Q: How does a small protein grip a surface that mixes exposed hydrophobic side chains with glutamates and open backbone groups? It has to cover the greasy parts without stranding the polar ones away from water. That is the problem posed by this site on avian ZNRF1, an E3 ubiquitin-protein ligase.

The target sequence is: MEMHFIMCLSKPRLSYNDDVLTKDAGECVICLEELLQGDTIARLPCLCIYHKSCIDSWFEVNRSCPEHPSD

The starting minibinder, 81 residues long, is: SNAARERRRLRRAKARLSIRLRALKQQKGVSENMKSWIDFALKRAKKISSLKKMRKLLRRTIRYMRRHGYYDAAREIAKIQ

Co-folded model of the target and the binder:
Amino acid sequence: MEMHFIMCLSKPRLSYNDDVLTKDAGECVICLEELLQGDTIARLPCLCIYHKSCIDSWFEVNRSCPEHPSD
Amino acid sequence: SNAARERRRLRRAKARLSIRLRALKQQKGVSENMKSWIDFALKRAKKISSLKKMRKLLRRTIRYMRRHGYYDAAREIAKIQ
Repeated sequence: MEMHFIMCLSKPRLSYNDDVLTKDAGECVICLEELLQGDTIARLPCLCIYHKSCIDSWFEVNRSCPEHPSD
Repeated sequence: SNAARERRRLRRAKARLSIRLRALKQQKGVSENMKSWIDFALKRAKKISSLKKMRKLLRRTIRYMRRHGYYDAAREIAKIQ
């Protein structure tokens, strides 16, 4: 019997799609540096973009989007 | 020398920012997200080695706080020279 589909008792971090930016996209609010064409980024379900390494570090301590802090 | 003066100003700006950010973390009603963000900003501040980069951090901290409704905290940070 698989119990995994019902719940994950730990709070999992948000999923994201990794990508490579095709044009500059402002700043990553985690590190406060620019999001530049060619950077490896994560796109969250809320459509926010961060450097992949930044959001991975953020998710170690906070499971929500830095810009959309809804539970 | 100019370099020594700049290092003193940098240390002072870092200390003042740290005081403001830690004070905000302790206030009632501050979101878990803002508390986490403050921790990242404090780590960033430790690595800064020039006044130019410190001023950039201050501006972006102020912008983030204003975007998320922390106007009084942003105003206090804007006073840092």

A: Every structure and binding effect described here is computed, and none is measured. The binder meets the site with its second and third helices. Helix 2 lies against the area around target Trp58, while helix 3 presents basic side chains to target Glu27, Glu34 and Glu67. Each variant is made from the running best, initially the starting design, and compared with it.

Q: What does Asn33Glu do in helix 2?

A: It scores far below the running best. Binder Asn33 rests against target Trp58, Pro66 and Pro69, and hydrogen bonds to Asn62, Ser64 and the Pro66 backbone. The variant has no reliable pose, but a plausible reason is that glutamate brings a charge and cannot donate a hydrogen bond to a backbone carbonyl.

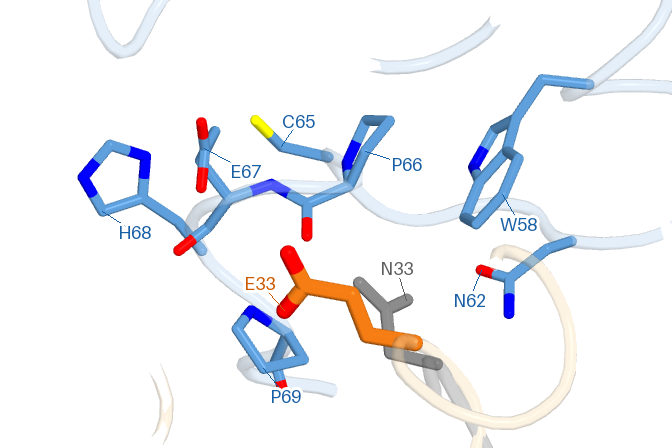
Asn33Glu is laid onto the earlier pose, with the old side chain gray, the new one orange, and target residues including Trp58, Asn62 and Pro66 blue. The close-ups each come from a single predicted structure, whose polar contacts are dashed; a bond that most other predictions lack is treated as absent in the text.

Q: And Arg60Thr, in helix 3?

A: The calculation strongly disfavors it. Binder Arg60 forms salt bridges with target Glu27 and Glu34, lies against Leu32 and hydrogen bonds to that leucine's backbone. No dependable pose emerges for threonine, which is uncharged and probably too short for these jobs.

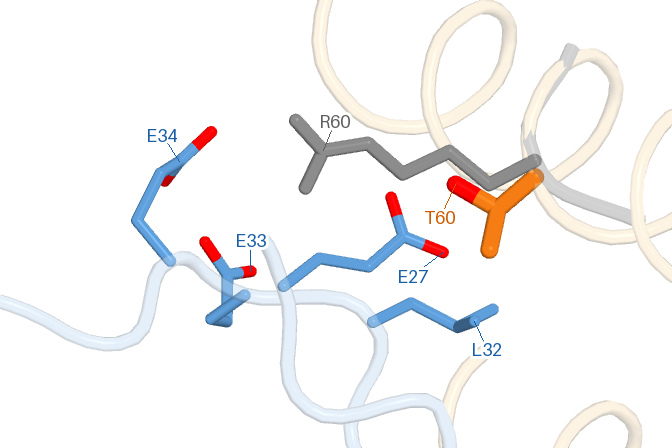
Arg60Thr is overlaid on the earlier pose beside target Glu27, Leu32 and Glu34.

Q: How does the pair Lys56Arg/Arg60Lys fare?

A: It is inferior by the score. In helix 3, binder position 56 trades salt bridges with target Glu33 and Glu34 for a hydrogen bond to the Leu32 backbone. Binder Lys60 still meets target Glu27 and Leu32, but loses Glu34 and the backbone bond. This variant alone cannot divide the cost between the edits.

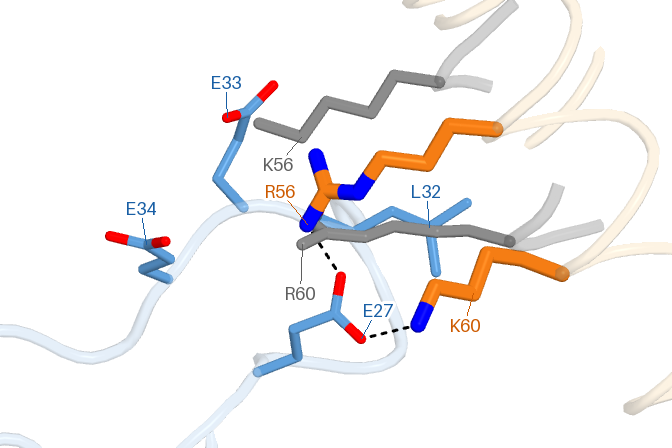
Lys56Arg/Arg60Lys is shown with target Glu27, Leu32, Glu33 and Glu34.

Q: What about Arg60Lys by itself?

A: This variant is expected to be a weaker binder. Lysine keeps the salt bridge to target Glu27 and the contact with Leu32, but not the Glu34 bridge or the backbone bond. Binder Lys56 also loses its bridge to Glu34. Charge alone seems insufficient, perhaps because arginine's broad guanidinium group can serve more partners at once.

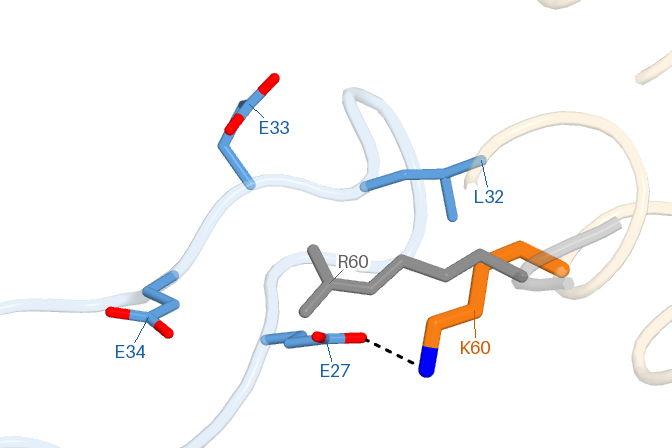
Arg60Lys appears with target Glu27, Leu32 and Glu34.

Q: What happens with Arg60Ala?

A: It scores far lower, and its placement is uncertain. A methyl group can supply neither arginine's salt bridges nor its hydrogen bond to the target backbone, which likely explains the drop.

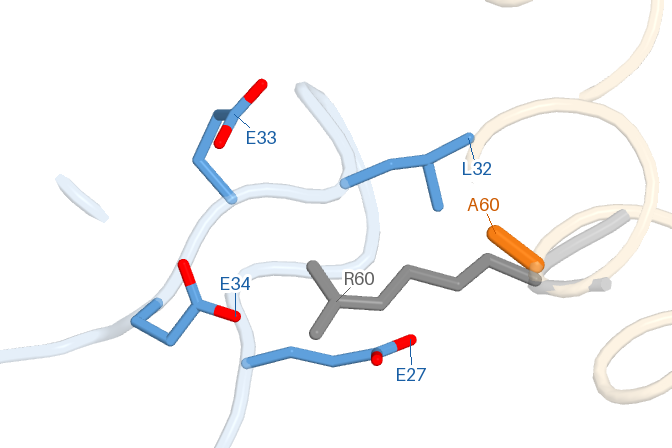
Arg60Ala is laid onto the earlier pose near target Glu27, Leu32 and Glu34.

Q: How does Glu32Arg, in helix 2, compare?

A: It scores above the running best and takes its place. Binder Glu32 only grazes target Asn62, whereas Arg32 hydrogen bonds to the backbone of target Val61 and gains a backbone hydrogen bond with Asp71. Replacing a negative charge with a positive one may also suit this acidic target.

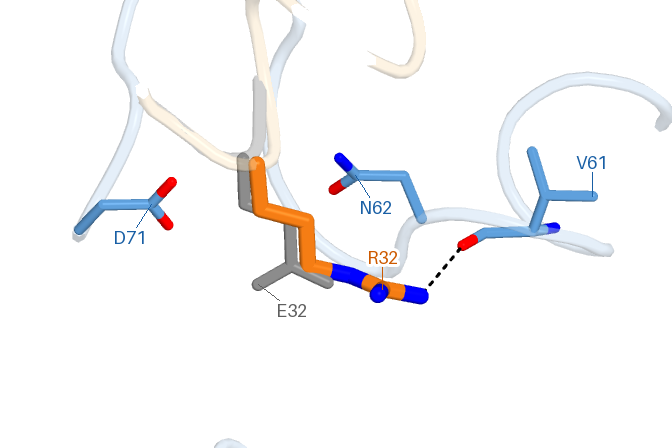
Glu32Arg is shown with target Val61, Asn62 and Asp71.

Q: With Arg32 in place, what does Ser36Ile do?

A: The calculation favors it, and it is carried forward. Binder Ser36, in helix 2, touches target Trp58 and hydrogen bonds to Asn62. Isoleucine gives up that bond, stays against both residues and also reaches target Val61. Binder Asn33 loses its bond to target Ser64, so the added hydrophobic contact apparently outweighs the polar losses.

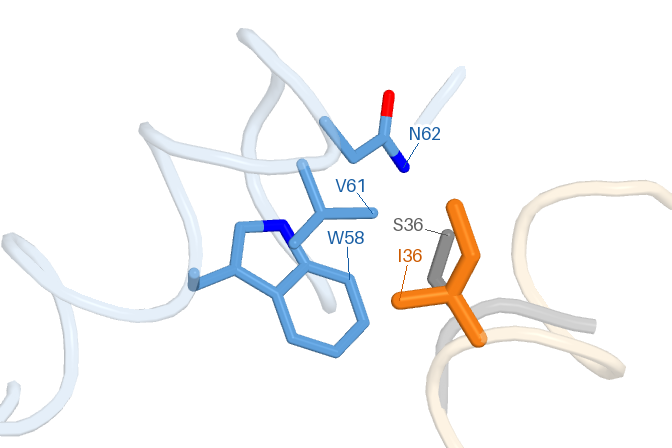
Ser36Ile appears beside target Trp58, Val61 and Asn62.

Q: And Asn33Leu?

A: That edit is expected to hurt greatly. Leucine is close to asparagine in size, but its side chain cannot hydrogen bond to target Asn62 or the Pro66 backbone. There is no trustworthy pose, though the result suggests that filling this space is not enough.

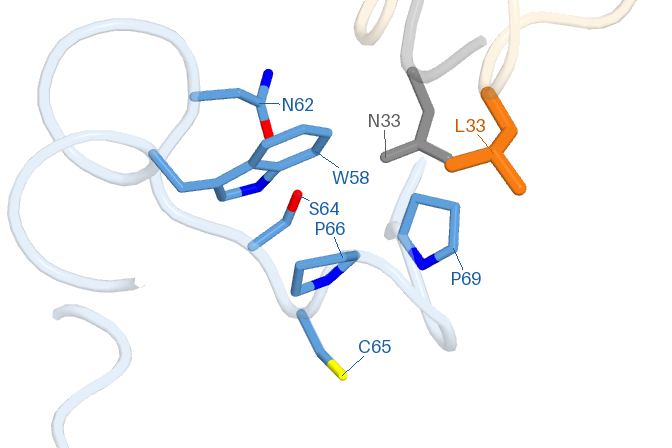
Asn33Leu is shown with target Trp58, Asn62, Pro66 and Pro69.

Q: What comes of Tyr64Trp, in helix 3?

A: It is far inferior by the score. Binder Tyr64 lies against target Val29 and Glu67 and hydrogen bonds to the Pro66 backbone. Tryptophan is bulkier and lacks the hydroxyl, so it may fit poorly and forfeit that bond, although its own contacts are unresolved.

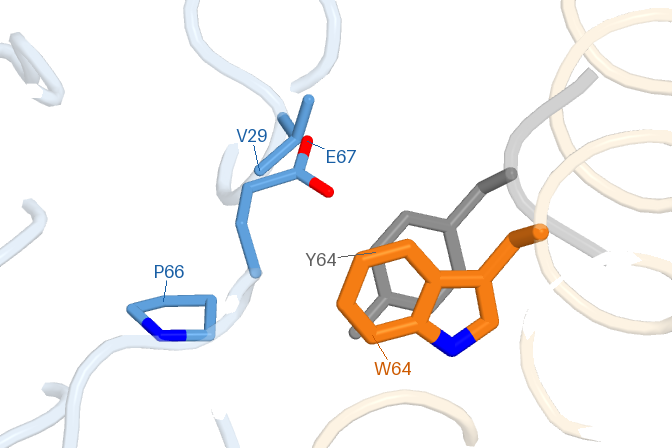
Tyr64Trp appears with target Val29, Pro66 and Glu67.

Q: How does Arg60His do?

A: It is expected to be a much weaker binder, with no settled pose. Histidine can form hydrogen bonds, but it is shorter than arginine and mostly neutral, so it probably cannot link target Glu27 and Glu34.

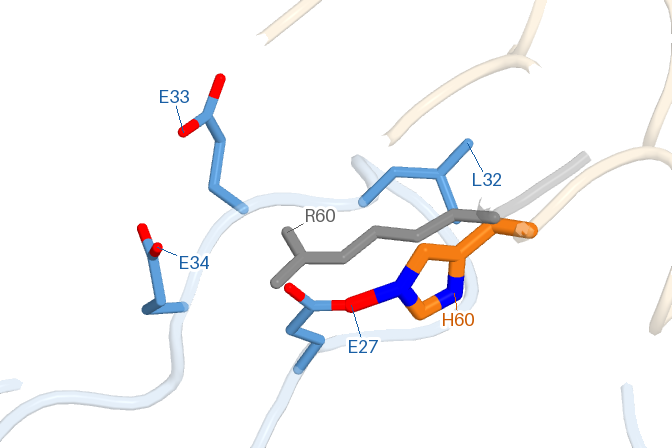
Arg60His is shown beside target Glu27, Leu32 and Glu34.

Q: What about Phe40Glu, in helix 2?

A: The variant scores far below the running best. Binder Phe40 covers target Ile30, Ser57 and Trp58, a largely nonpolar patch. The prediction cannot place the variant with confidence, but burying a carboxylate there would presumably be costly, as would losing the ring.

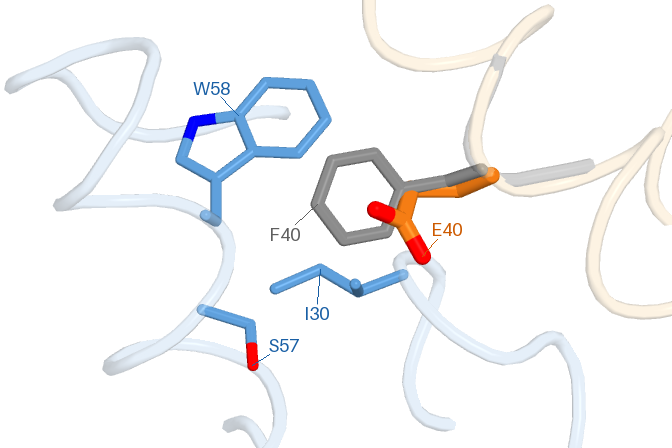
Phe40Glu is overlaid on the earlier pose with target Ile30, Ser57 and Trp58.

Q: What is the result of Ala41Val/Leu57Met?

A: The pair is superior by the score, and both edits join the running best. Binder Ala41, in helix 2, has no consistent target contact, while valine reaches target Leu32. From helix 3, binder Met57 touches that same residue, as Leu57 does before the edit. Fuller enclosure of Leu32 may explain the gain, despite binder Lys56 losing its salt bridge to target Glu33. Neither edit can be credited alone.

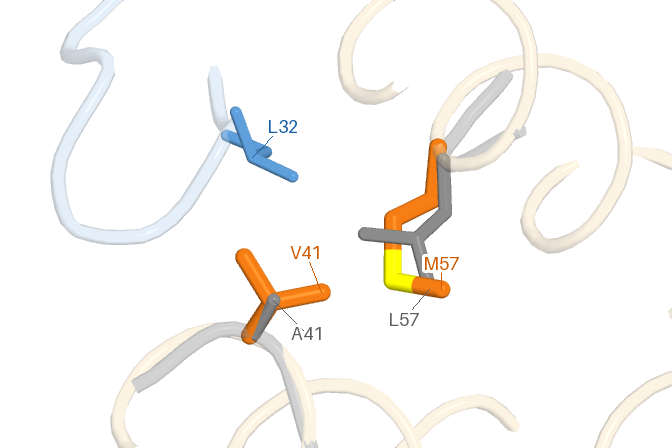
Ala41Val/Leu57Met is shown with target Leu32.

Q: And Arg44Met, in helix 2?

A: It is heavily disfavored by the calculation. Binder Arg44 lies along target Glu33 and forms a salt bridge with it. The variant's binding geometry is unclear, but methionine keeps much of the length without the charge, which points to the salt bridge as the important loss.

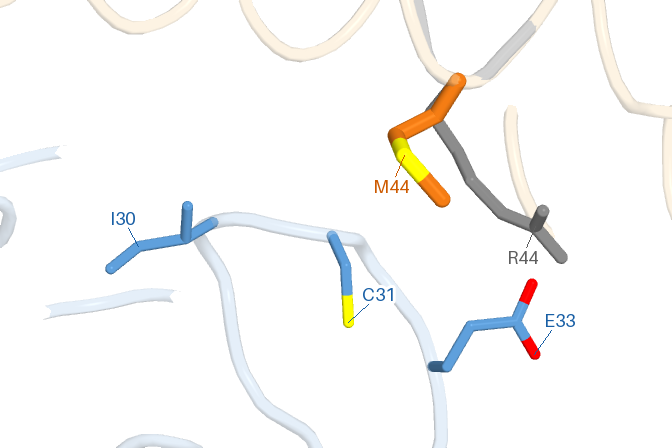
Arg44Met is laid onto the earlier pose near target Ile30, Cys31 and Glu33.

Q: Where does Arg60Phe land?

A: It scores far below the running best and yields no reliable pose. A phenyl ring could in principle cover target Leu32, but it offers no charge for the glutamates and no donor for the backbone, a likely cause of the decline.

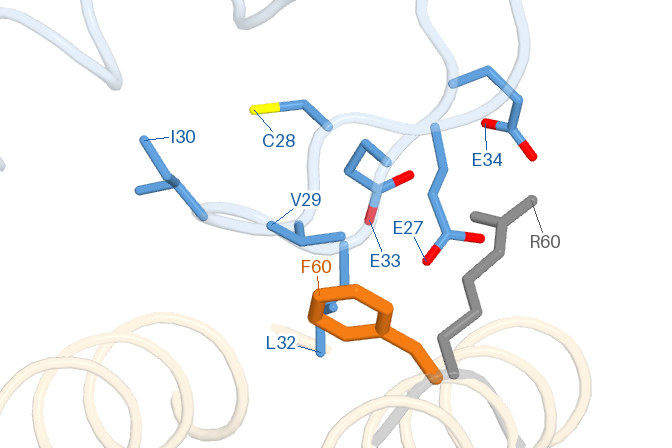
Arg60Phe is overlaid on the earlier pose among target Glu27, Val29, Leu32 and Glu34.

Q: What does Asn33His do?

A: It scores about level with the running best, so Asn33 stays. Histidine keeps the contacts with target Trp58 and Pro69 and the hydrogen bond to the Pro66 backbone. It also leans on Pro66, but loses the bond to Asn62. Set beside glutamate and leucine, this suggests that donating to the target backbone is the key job here.

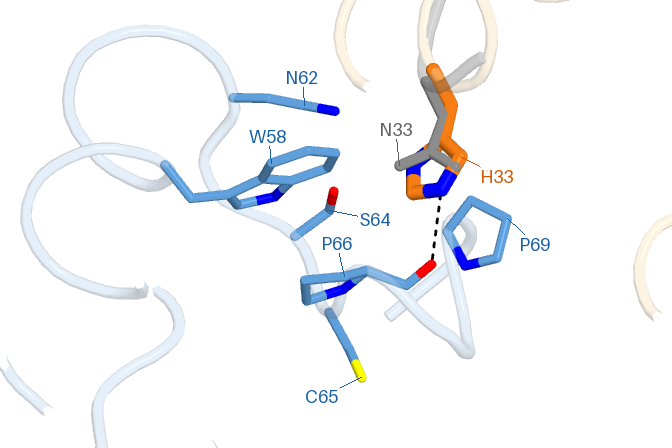
Asn33His appears with target Trp58, Asn62, Pro66 and Pro69.

Q: How about Thr61Ile, in helix 3?

A: The calculation has no real preference, and the edit is not kept. Binder Thr61 only brushes target Leu32, while isoleucine sits against it. The contacts do not explain why this brings no gain.

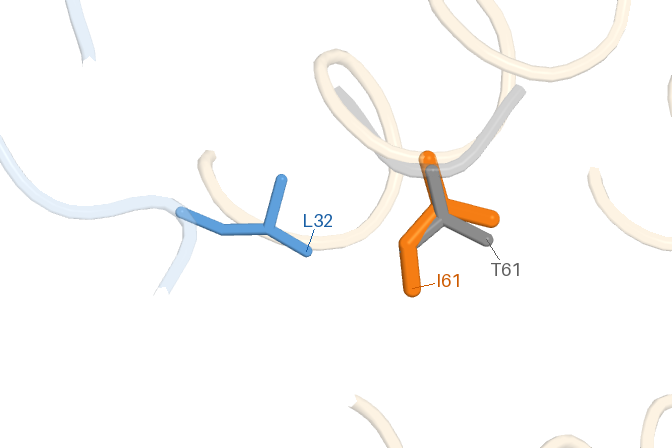
Thr61Ile is shown beside target Leu32.

Q: And Asn33Trp/Arg44Tyr?

A: Together they are expected to hurt severely, and no convincing pose results. Tryptophan may be too large for the spot near target Trp58 and Pro66, and tyrosine cannot replace the salt bridge to target Glu33. Either edit, or both, could be responsible.

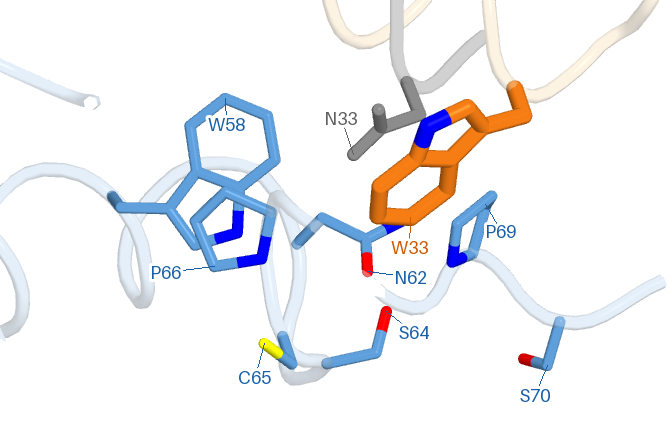
Asn33Trp is shown with target Trp58, Asn62, Pro66 and Pro69.

Q: Which design is best overall?

A: The one carrying Glu32Arg/Ser36Ile/Ala41Val/Leu57Met. It scores far above the starting design, and its interface is predicted with confidence.

Its sequence is: SNAARERRRLRRAKARLSIRLRALKQQKGVSRNMKIWIDFVLKRAKKISSLKKMRKMLRRTIRYMRRHGYYDAAREIAKIQ

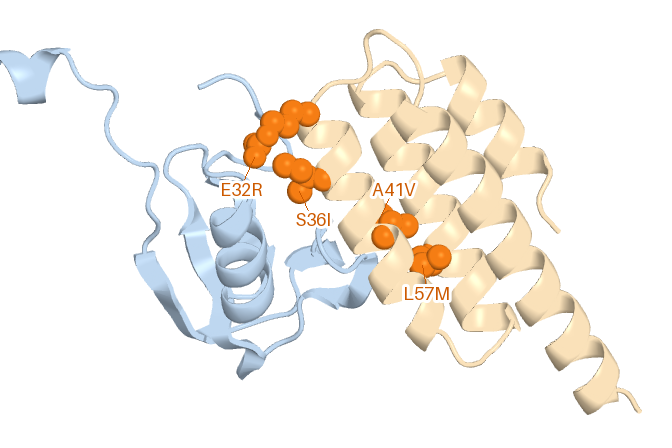
The whole final complex is shown with the target pale blue, the binder pale orange, and the side chains that differ from the start as orange spheres.

Q: So what does this target want from a binder?

A: The predictions favor a hydrophobic center bordered by positive charge. Binder Ile36, Trp37 and Phe40 cover the patch around target Trp58, with Trp37 also bonding to the target's Val29 backbone. Binder Val41 and Met57, favored as a pair, meet target Leu32, though extra contact from position 61 adds nothing evident.

Among the charged positions, the predictions favor arginine at binder position 60 for target Glu27, Glu34 and the Leu32 backbone, at 44 for target Glu33, and at 32 for the target's Val61 backbone and Asn62. Binder Lys56, Arg63 and Arg67 also pair with glutamates, but none is tested alone. The target's Pro66 backbone appears to call for well-fitted hydrogen bond donors: asparagine or histidine at binder position 33, and tyrosine at 64.

The calculation argues against glutamate at binder position 33 or 40, leucine at 33, tryptophan at 64, and uncharged side chains at 44 or 60. At position 60, even lysine is predicted to bind more weakly than arginine.